The target is an Hpt domain-containing protein from an unclassified Lachnospiraceae bacterium. Hpt domains are best known for relaying phosphoryl groups in bacterial signalling.

Target: MTLREFYDKNGSLDSMMATIPSEAAILRLLGMLTKDETLEELKNAVEANDAPLAFRAAHTLKGTLMNLQITGVQKKASDVTEALRNASSVDEAAMLLPILEEDYHDMMEDLKELLASSAS

Starting binder: PEELREEIEEFRGNTYFLFVALDFVEEELENEDEEDEEELEAIAKWAIKQMLRYAREFREWLEENQ

Backbone model:
């Protein structure tokens, strides 16, 4: 899988190159995403019924994906963020979270394939 | 007020990964890998450029809500 192919499925390479015109640097930034724990923090906060903590995690994930131009998954993170904004419960976010998790997992599998192809 | 709290959370969410990237650059500079220096500089410049944009947006909000 190439960087172009990854972004064709998951976002916009042209937009990412506009912010940082270096494919090598982009690959390193994507490598950092594989170590990111924000989705797990969001899942844990929803399990704990902690809407304020879940909102912070969802908002952070949305911002991370936005900065990396991973717009497909970012849209799902935004939906969860809006469900948690000033929310008194996590109930709506809990209904949306499986969709975000699936899209994030699919993106992460693509990313791992991309990084494995680049490391050799 | 609640609007200020929301602006702080917006700024925090938007800048989180930028600080992760800067931490990465700092750690890699200590590893003395000279082949990566151009990429590390590009990452740092990218992170700072995005932070300046978000900071400007927040400052503009503060000025409008004095």
């Amino acid at each position: 899988m190439t960087l172009r192919e990854f972004y064709d499925k998951n976002g916009s390479l042209d937009s990412m190159m506009a912010t940082i015109p270096s494919e090598a640097a982009i690959l390193r930034l994507l490598g950092m995403l594989t170590k990111d724990e924000t989705l797990e923090e969001l899942k844990n906060a929803v399990e704990a019924n902690d809407a304020p903590l879940a909102f912070r995690a969802a908002h952070t994930l949305k911002g991370t994906l936005m900065n990396l131009q991973i717009t497909g998954v970012q849209k799902k993170a935004s939906d969860v963020t809006e469900a948690l904004r000033n929310a008194s419960s996590v109930d709506e976010a809990a209904m949306l979270l499986p969709i975000l998790e699936e899209d994030y997992h699919d993106m992460m599998e693509d990313l791992k394939e991309l990084l494995a192809s680049s490391a050799s | 007020p609640e609007e200020l709290r929301e602006e702080i959370e917006e700024f925090r969410g938007n800048t989180y990964f930028l600080f992760v990237a800067l931490d990465f650059v700092e750690e890699e500079l200590e590893n003395e890998d000279e082949e990566d220096e151009e990429e590390l500089e590009a990452i740092a410049k990218w992170a700072i450029k995005q932070m300046l944009r978000y900071a400007r947006e927040f400052r503009e909000w503060l000025e409008e809500n004095q």

The binder is a 66-residue minibinder that meets the target with two helices. The site on the target is mixed. Its oily side chains include L29, M32, L33, F55 and L68, with the small A24 and A25. Around them are polar residues such as H59, T60, T64 and N67, and the positively charged R28, R56 and R85.

Every structure and every verdict on binding below is a computer model's prediction, not a laboratory measurement.

Each design is compared with the current lead, the best design up to that point. If a design is predicted to be better, all its replacements carry forward. Otherwise the lead stays as it was.

## E6D/G13Q/D36Y

Q: In the starting design, the binder's E6 (helix 1) hydrogen-bonds to the target's N86, G13 (helix 1) only grazes H59, T60, G63 and T64, and D36 (helix 2) forms a salt bridge with R28. Would one anticipate the E6D/G13Q/D36Y variant to bind the target less well than the current lead?

A: Yes, the model predicts weaker binding, so the starting design remains the lead. Q13 does gain ground, packing against H59 and T60 and hydrogen-bonding to T60. But D6 holds no steady contact, Y36 only skims R28, and the unchanged E9 loses its salt bridge with the target's R56. The three replacements arrive together, and the contacts don't show which one matters most.

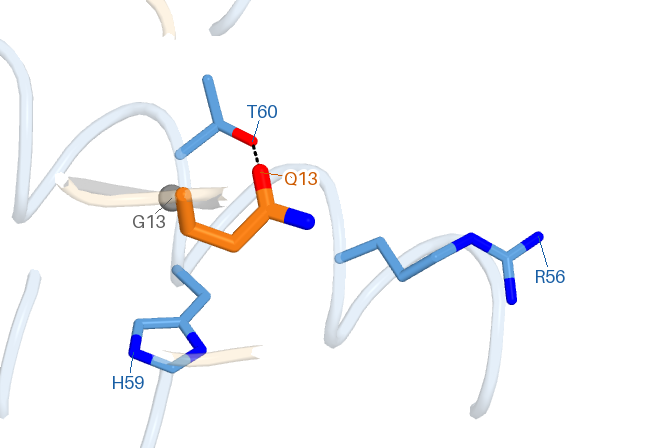
Close-up of G13Q near the target's R56, H59 and T60, with the old side chain in gray, the new one in orange and the target's residues in blue. In every panel, a dashed line is a polar contact in that particular model; the text goes by what most predictions agree on, which may be fewer bonds.

## E2R/A21E/E39A

Q: E2, near the start of helix 1, lightly touches the target's N86. A21 (helix 1) packs against M32. E39 (helix 2) packs on A24 and R28 and forms a salt bridge with R28. Does E2R/A21E/E39A compromise binding relative to the current lead?

A: Yes, the model expects it to, and the lead is unchanged. R2 touches N86 as lightly as before, and E21 lies against L29 and M32. A39 now packs only on the target's A25, and the binder's I43 loses M32. One likely factor is that an uncharged alanine has nothing to pair with R28's positive charge, though the other two replacements may share the blame.

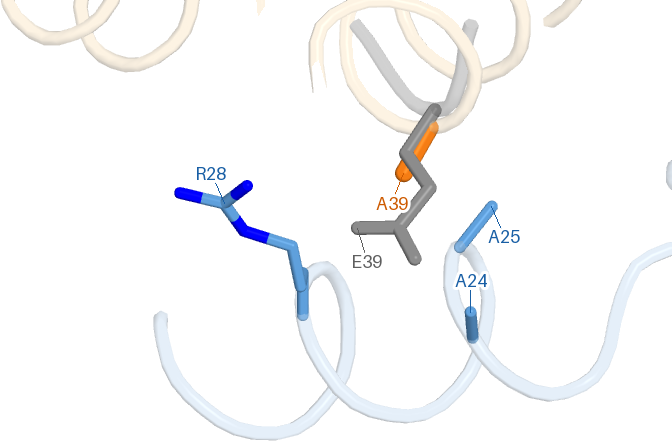
Close-up of E39A beside the target's A24, A25 and R28.

## E2S/A21Y/W46S

Q: E2 brushes N86 and A21 packs on M32. W46 (helix 2) covers a broad patch, packing on the target's M16, T19, I20, L29 and N67 and hydrogen-bonding to T19. True or false: the E2S/A21Y/W46S variant would outperform the current lead in binding the target.

A: False, it is predicted to underperform by a wide margin, and the lead holds. S46 keeps only T19 and I20, while S2 touches nothing steadily. Y21 finds new partners, packing on L29 and L68 and hydrogen-bonding to the backbone of N67, but E39 and I43 both lose packing on R28. A plausible reason is size: serine is far too small to cover what tryptophan covered. Y21 could also contribute.

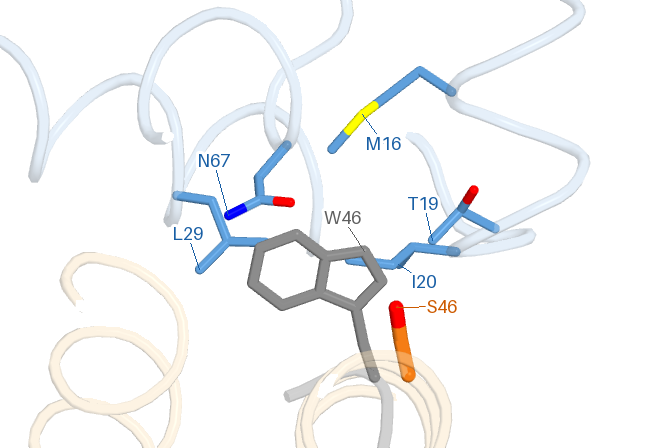
Close-up of W46S with the target's M16, T19, I20, L29 and N67.

## V20F/A21L/Y54A

Q: On helix 1, V20 lightly touches M32 and A21 packs on it. Y54, on helix 2, packs against the target's M66 and N67 and hydrogen-bonds to N67. I wonder if you could help me understand the effect of V20F/A21L/Y54A on how well the binder recognises the target.

A: Recognition is predicted to suffer badly, so nothing carries forward. The model can't settle on a reliable placement for this binder, which leaves no new contacts to interpret. The result counts against the trio as a whole without saying which member is responsible.

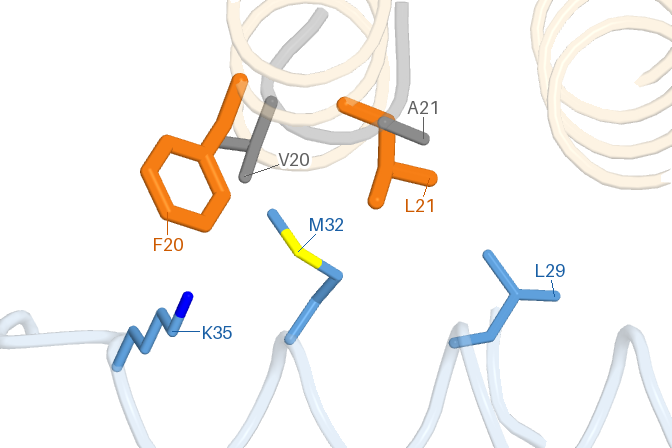
Close-up of A21L and V20F near the target's L29, M32 and K35.

## Y16W/I43A

Q: Y16 (helix 1) packs on the target's T60. I43 (helix 2) packs on A25, R28, L29 and M32. Would one anticipate the Y16W/I43A variant to bind the target less well than the current lead?

A: Yes, weaker binding is predicted here, and the lead stays put. W16 still packs on T60, but A43 reaches only L29. Elsewhere, L18 lets go of N67 and F24 lets go of R28, while E9 gains a hydrogen bond to H59 through its backbone. The likely reason is that alanine offers much less oily surface than isoleucine, although Y16W can't be ruled out as a contributor.

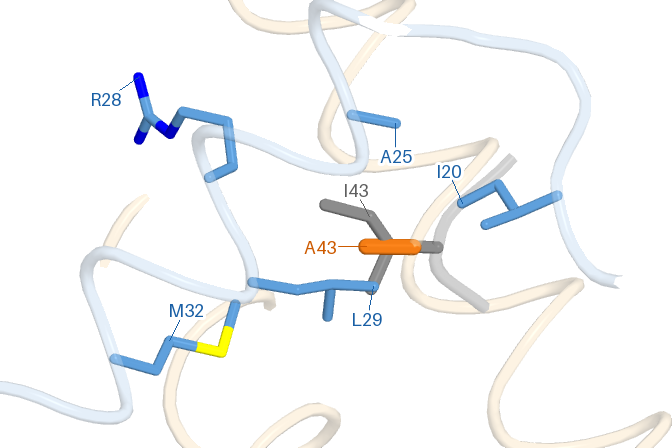
Close-up of I43A among the target's I20, A25, R28, L29 and M32.

## E39Y/I43L

Q: Both positions are on helix 2. E39 packs on A24 and R28 and forms a salt bridge with R28, while I43 packs on A25, R28, L29 and M32. Does E39Y/I43L compromise binding relative to the current lead?

A: Yes, by the model's estimate it does, and the lead is kept. Y39 packs on A25 and R28 and hydrogen-bonds to R28, but the salt bridge is gone, as is the one from the binder's D36. L43 holds A25 and L29 only. Tyrosine can touch an arginine but brings no negative charge to balance it, which may explain part of the predicted drop. The two replacements aren't separated here.

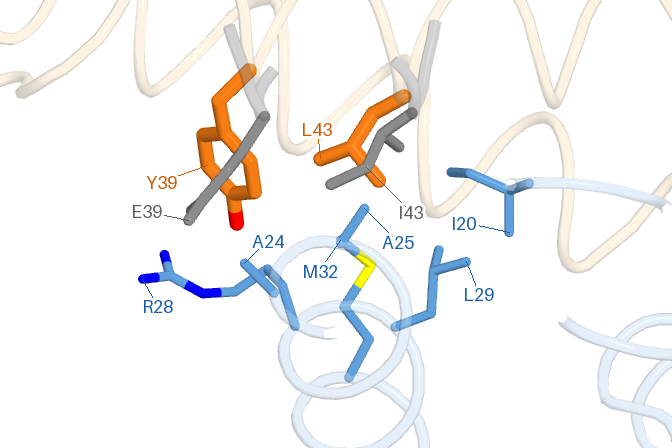
Close-up of I43L and E39Y with the target's I20, A24, A25, R28, L29 and M32.

## E6T/N14D/D36I

Q: On helix 1, E6 hydrogen-bonds to N86, and N14 hydrogen-bonds to N67 through its backbone. On helix 2, D36 forms a salt bridge with R28. True or false: the E6T/N14D/D36I variant would outperform the current lead in binding the target.

A: False, the two are predicted to tie, so the lead doesn't change. T6 barely reaches R85, and I36 packs on R28 without a salt bridge. D14 keeps the backbone bond to N67 and adds a hydrogen bond to H59. The binder's E10 also gains a salt bridge with the target's R85. These new polar contacts may offset the ones lost.

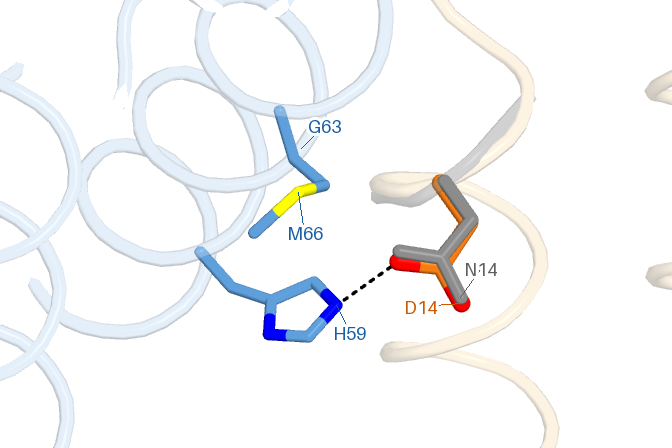
Close-up of N14D near the target's H59, G63 and M66.

## A21R/F24L/Y54D

Q: A21 packs on M32, and F24, also on helix 1, packs on R28 and M32. Y54 (helix 2) packs on M66 and N67 and hydrogen-bonds to N67. I wonder if you could help me understand the effect of A21R/F24L/Y54D on how well the binder recognises the target.

A: Recognition is predicted to suffer severely, and the lead survives. Once more the model finds no dependable placement, so there are no contacts from which to draw a reason. All three replacements alter residues that had been touching the target, and the result doesn't separate them.

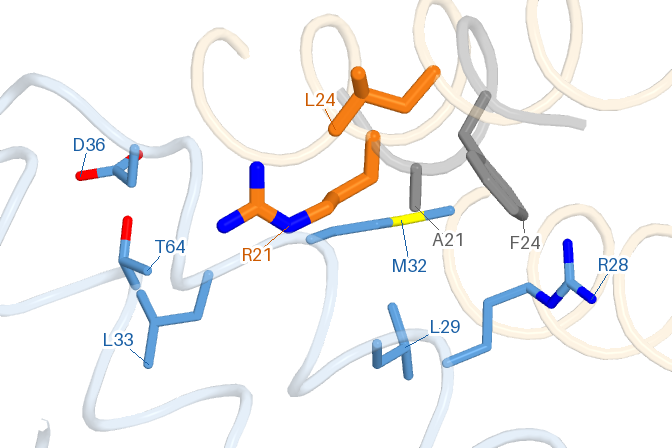
Close-up of A21R and F24L with the target's R28, L29, M32, L33, D36 and T64.

## F17T/A42W/Q50H

Q: F17 (helix 1) packs on the target's L29, M32, T64 and L68. On helix 2, A42 grazes I20 and A25, and Q50 grazes T19. Would one anticipate the F17T/A42W/Q50H variant to bind the target less well than the current lead?

A: Yes, the prediction is for weaker binding, and the lead remains. T17 keeps only T64, though it adds a hydrogen bond there. W42 packs on I20, P21 and S22, and H50 packs on T19. Meanwhile L18 loses N67, F24 loses M32 and E39 loses its packing on R28. The contacts shift in both directions, so they don't pin the cost on any one replacement.

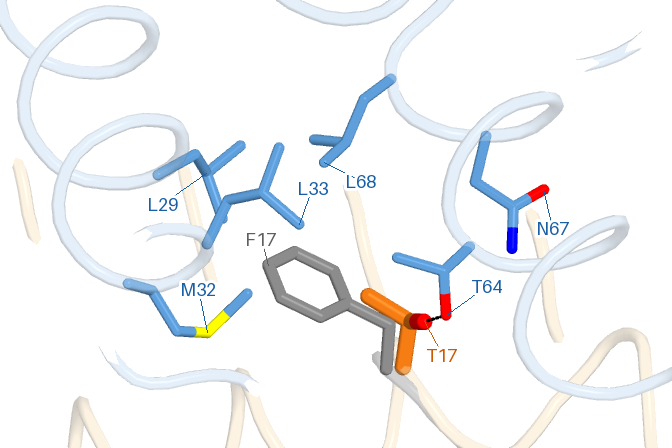
Close-up of F17T by the target's L29, M32, L33, T64, N67 and L68.

## E2S/F17Q

Q: E2 lightly touches N86, and F17 packs on L29, M32, T64 and L68. Does E2S/F17Q compromise binding relative to the current lead?

A: No, it is predicted to match it, which isn't enough to replace the lead. S2 has no steady contact. Q17 holds on to T64 alone, and the binder's I43 loses M32. The contacts don't explain why so much lost packing costs so little. They do suggest that a polar residue at position 17 isn't ruinous in itself.

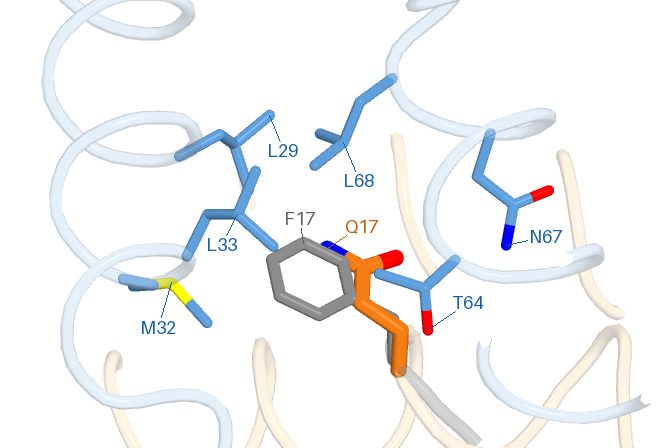
Close-up of F17Q by the target's L29, M32, L33, T64, N67 and L68.

## E2K/Q50R

Q: E2 (helix 1) lightly touches N86, and Q50 (helix 2) lightly touches T19. True or false: the E2K/Q50R variant would outperform the current lead in binding the target.

A: True, it is predicted to outperform it, so both K2 and R50 carry forward into a new lead. K2 now packs on N86, while R50 packs on N67 and hydrogen-bonds to it. The binder's I43 gives up M32. A likely reason is that long, polar side chains suit these polar asparagines, though the pair's predicted gain can't be divided between them.

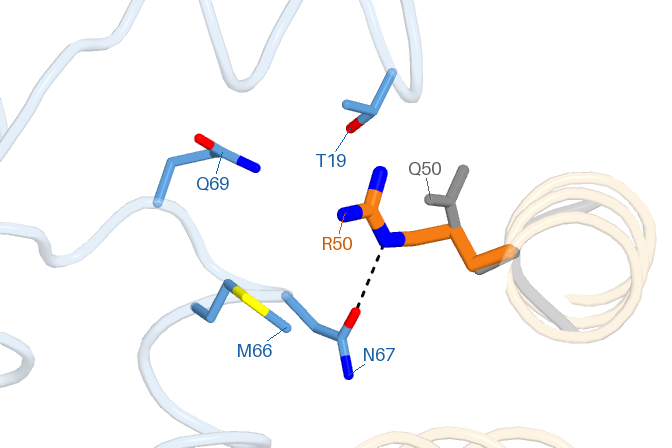
Close-up of Q50R with the target's T19, M66, N67 and Q69.

## E9I/V20K/F24Y

Q: All three positions are on helix 1 of the new lead. E9 packs on the target's F55 and forms a salt bridge with R56, V20 grazes M32, and F24 packs on R28 and M32. I wonder if you could help me understand the effect of E9I/V20K/F24Y on how well the binder recognises the target.

A: Recognition is predicted to improve, and all three replacements join K2 and R50 in the lead. I9 gives up the salt bridge but packs on F55, R56 and H59. Y24 keeps the packing on R28 and M32 and adds a hydrogen bond to R28. K20 still only grazes M32. Tyrosine plausibly helps by keeping phenylalanine's aromatic ring while adding a polar group, but the trio's predicted gain isn't separable.

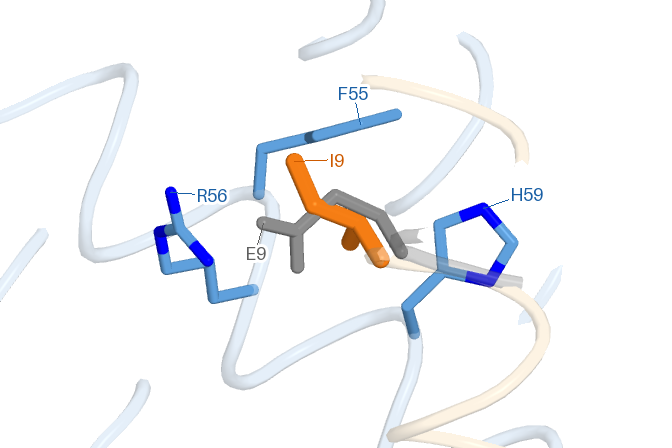
Close-up of E9I near the target's F55, R56 and H59.

## I8T/D36I

Q: I8 (helix 1) has no steady contact with the target. D36 (helix 2) forms a salt bridge with R28. Would one anticipate the I8T/D36I variant to bind the target less well than the current lead?

A: No, comparable binding is predicted, and the lead is retained. T8 is as uninvolved as I8 was. I36 packs on R28, and the binder's E28 loses its own salt bridge with that arginine. E39 keeps its salt bridge there and adds packing, which may be why the loss of charge at position 36 is tolerated.

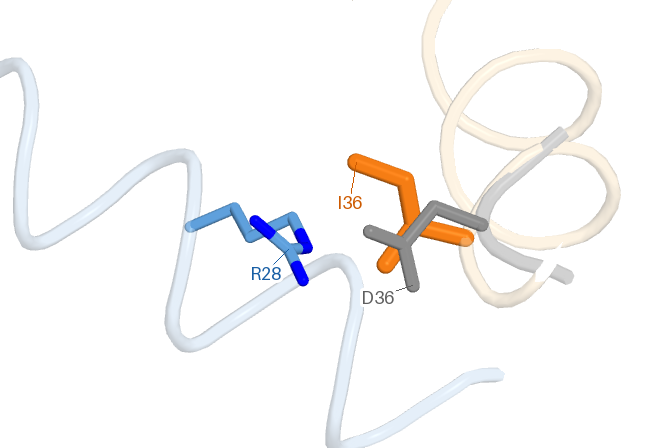
Close-up of D36I against the target's R28.

## F19L/Y54A/Q66S

Q: F19 (helix 1) and Q66 (the loop at the end of the chain) don't touch the target steadily. Y54 packs on M66 and N67 and hydrogen-bonds to N67. Does F19L/Y54A/Q66S compromise binding relative to the current lead?

A: No, the model rates the two about equal, so the lead stands. None of the three new residues makes steady contact, and R50 loses its packing on N67. N14 picks up packing on M66. R50 still hydrogen-bonds to N67, which may help cover for the missing tyrosine.

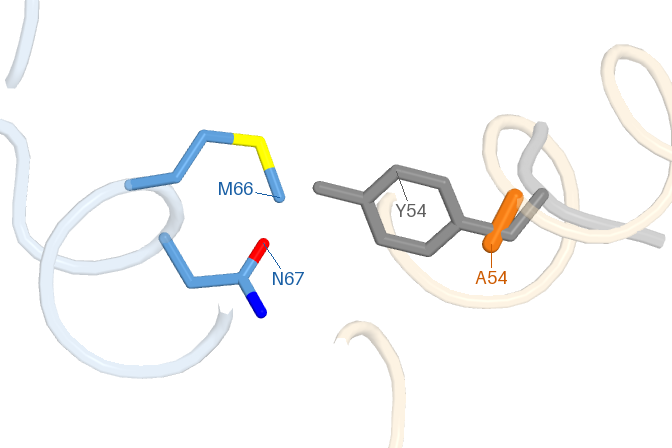
Close-up of Y54A near the target's M66 and N67.

## E26K/D36I/E39D

Q: E26 (helix 1) touches nothing on the target. On helix 2, D36 forms a salt bridge with R28, and E39 packs on A24 and forms another with R28. True or false: the E26K/D36I/E39D variant would outperform the current lead in binding the target.

A: False, a tie is predicted, with no change of lead. K26 stays clear of the target and I36 packs on R28. D39 keeps both the packing on A24 and the salt bridge, though the binder's E28 loses its own. Aspartate carries the same negative charge as glutamate, so it is a plausible stand-in opposite R28.

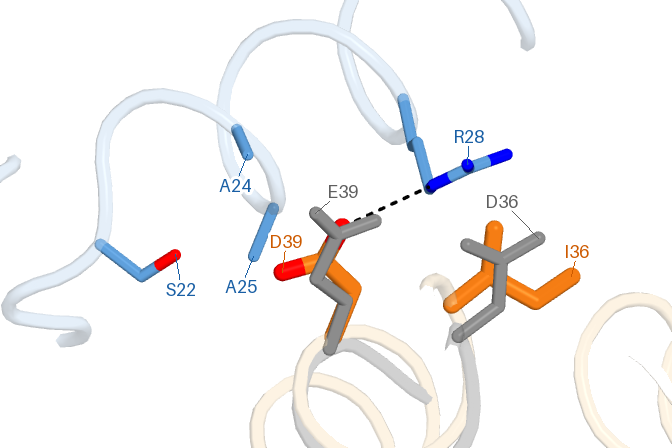
Close-up of E39D and D36I around the target's S22, A24, A25 and R28.

## N14D/E39D

Q: N14 hydrogen-bonds to N67 through its backbone, while E39 packs on A24 and forms a salt bridge with R28. I wonder if you could help me understand the effect of N14D/E39D on how well the binder recognises the target.

A: Recognition is predicted to look essentially the same, and the lead is untouched. D14 makes the same backbone bond, probably because that contact doesn't depend on the side chain. D39 keeps A24 but not the salt bridge. W46 loses L68, and Y54 loses M66.

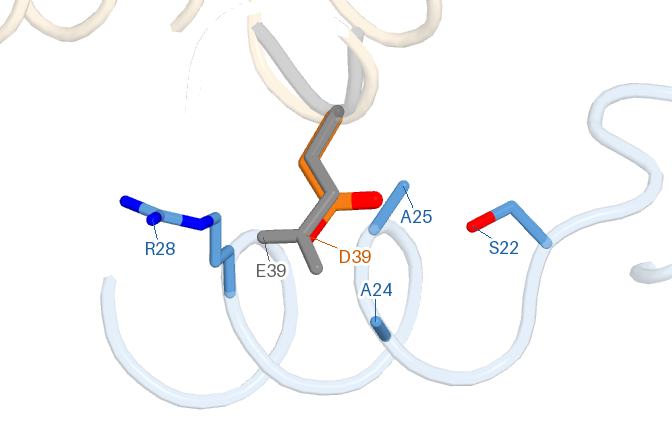
Close-up of E39D by the target's S22, A24, A25 and R28, in the design that also carries N14D.

## E7K/E28Q/E39D

Q: E7 (helix 1) has no steady contact. E28, at the far end of the same helix, forms a salt bridge with the target's R28, as does E39, which also packs on A24. Would one anticipate the E7K/E28Q/E39D variant to bind the target less well than the current lead?

A: No, the model predicts comparable binding, and the lead carries on. K7 remains idle and Q28 barely touches R28. D39 packs on A24 and hydrogen-bonds to S22 instead of pairing with R28. The binder's D36 still forms its salt bridge, so R28 keeps a negative partner, which may soften the loss.

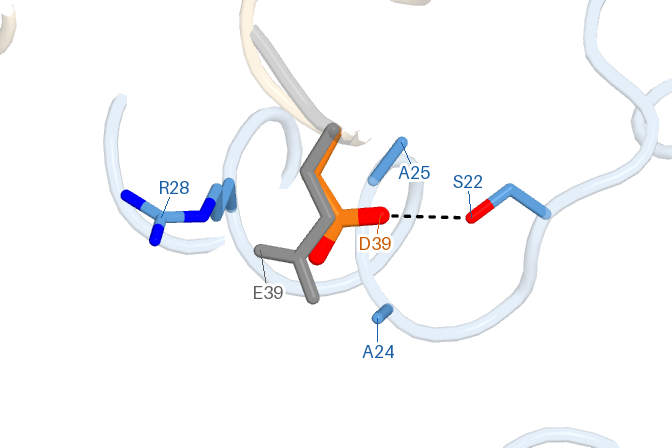
Close-up of E39D by the target's S22, A24, A25 and R28, in the design that also carries E7K and E28Q.

## E6I/N14D/E39D

Q: In the current lead, E6 packs on R85, forms a salt bridge with it and hydrogen-bonds to N86. N14 makes its backbone hydrogen bond to N67, and E39 packs on A24 and pairs with R28. Does E6I/N14D/E39D compromise binding relative to the current lead?

A: No, it is predicted to match it, so the lead is kept. I6 packs on F55. D14 packs on H59 and hydrogen-bonds to it, keeping its backbone bond to N67. D39 retains the salt bridge and adds S22 and A25. E10 gains a salt bridge with R85, which may make up for the one E6 gave away.

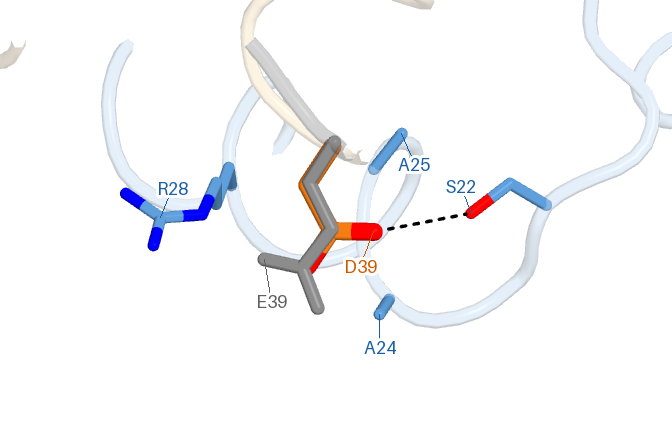
Close-up of E39D by the target's S22, A24, A25 and R28, in the design that also carries E6I and N14D.

## The final design

The overall best is the lead carrying E2K, E9I, V20K, F24Y and Q50R. It is predicted to bind far better than the starting design, with a confidently modelled interface.

Final binder: PKELREEIIEFRGNTYFLFKALDYVEEELENEDEEDEEELEAIAKWAIKRMLRYAREFREWLEENQ

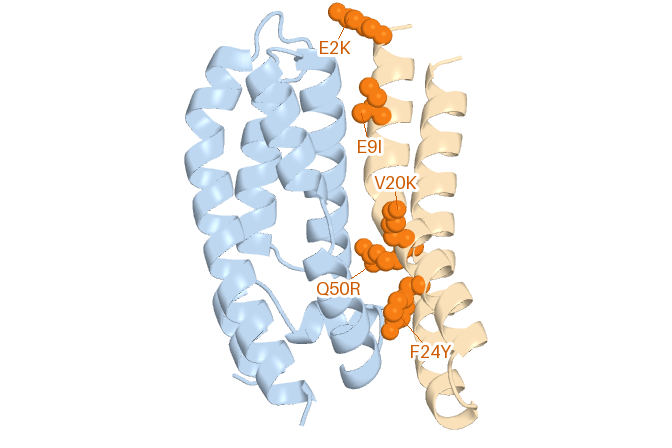
The whole final complex, with the target in pale blue, the binder in pale orange and the side chains that differ from the start shown as orange spheres.

## What this target wants from a binder

The predictions favor an oily core with polar and charged contacts around it. On helix 2, W46 and I43 carry much of the packing. Serine at 46, and alanine or leucine at 43, appear only in designs predicted to be worse, always with other replacements. The predictions favor keeping W46 and I43 as they are.

Position 21 favors small alanine. Glutamate, tyrosine, leucine and arginine there all sit in designs predicted to be worse, though never alone.

The target's R28 wants negative charge nearby. At position 39, aspartate ties with glutamate in the predictions, while alanine and tyrosine appear in designs that are predicted to do worse. Position 36 is more forgiving, since isoleucine ties repeatedly. Y24 adds an aromatic ring with a polar group beside the same arginine.

Isoleucine at 9 suits F55, R56 and H59, and long, polar K2 and R50 suit N86 and N67. These came in groups predicted to be better, so their individual shares are unknown.

Some positions are flexible. N14 works through its backbone and accepts aspartate. Position 6 tolerates threonine or isoleucine. F17 packs widely, yet glutamine ties there. Y54 looks dispensable once R50 is present, although its earlier replacements came in designs predicted to fail badly.

Above all, the predictions favor avoiding bulk or charge at position 21, shrinking the oily residues of helix 2, and leaving R28 without an acidic partner.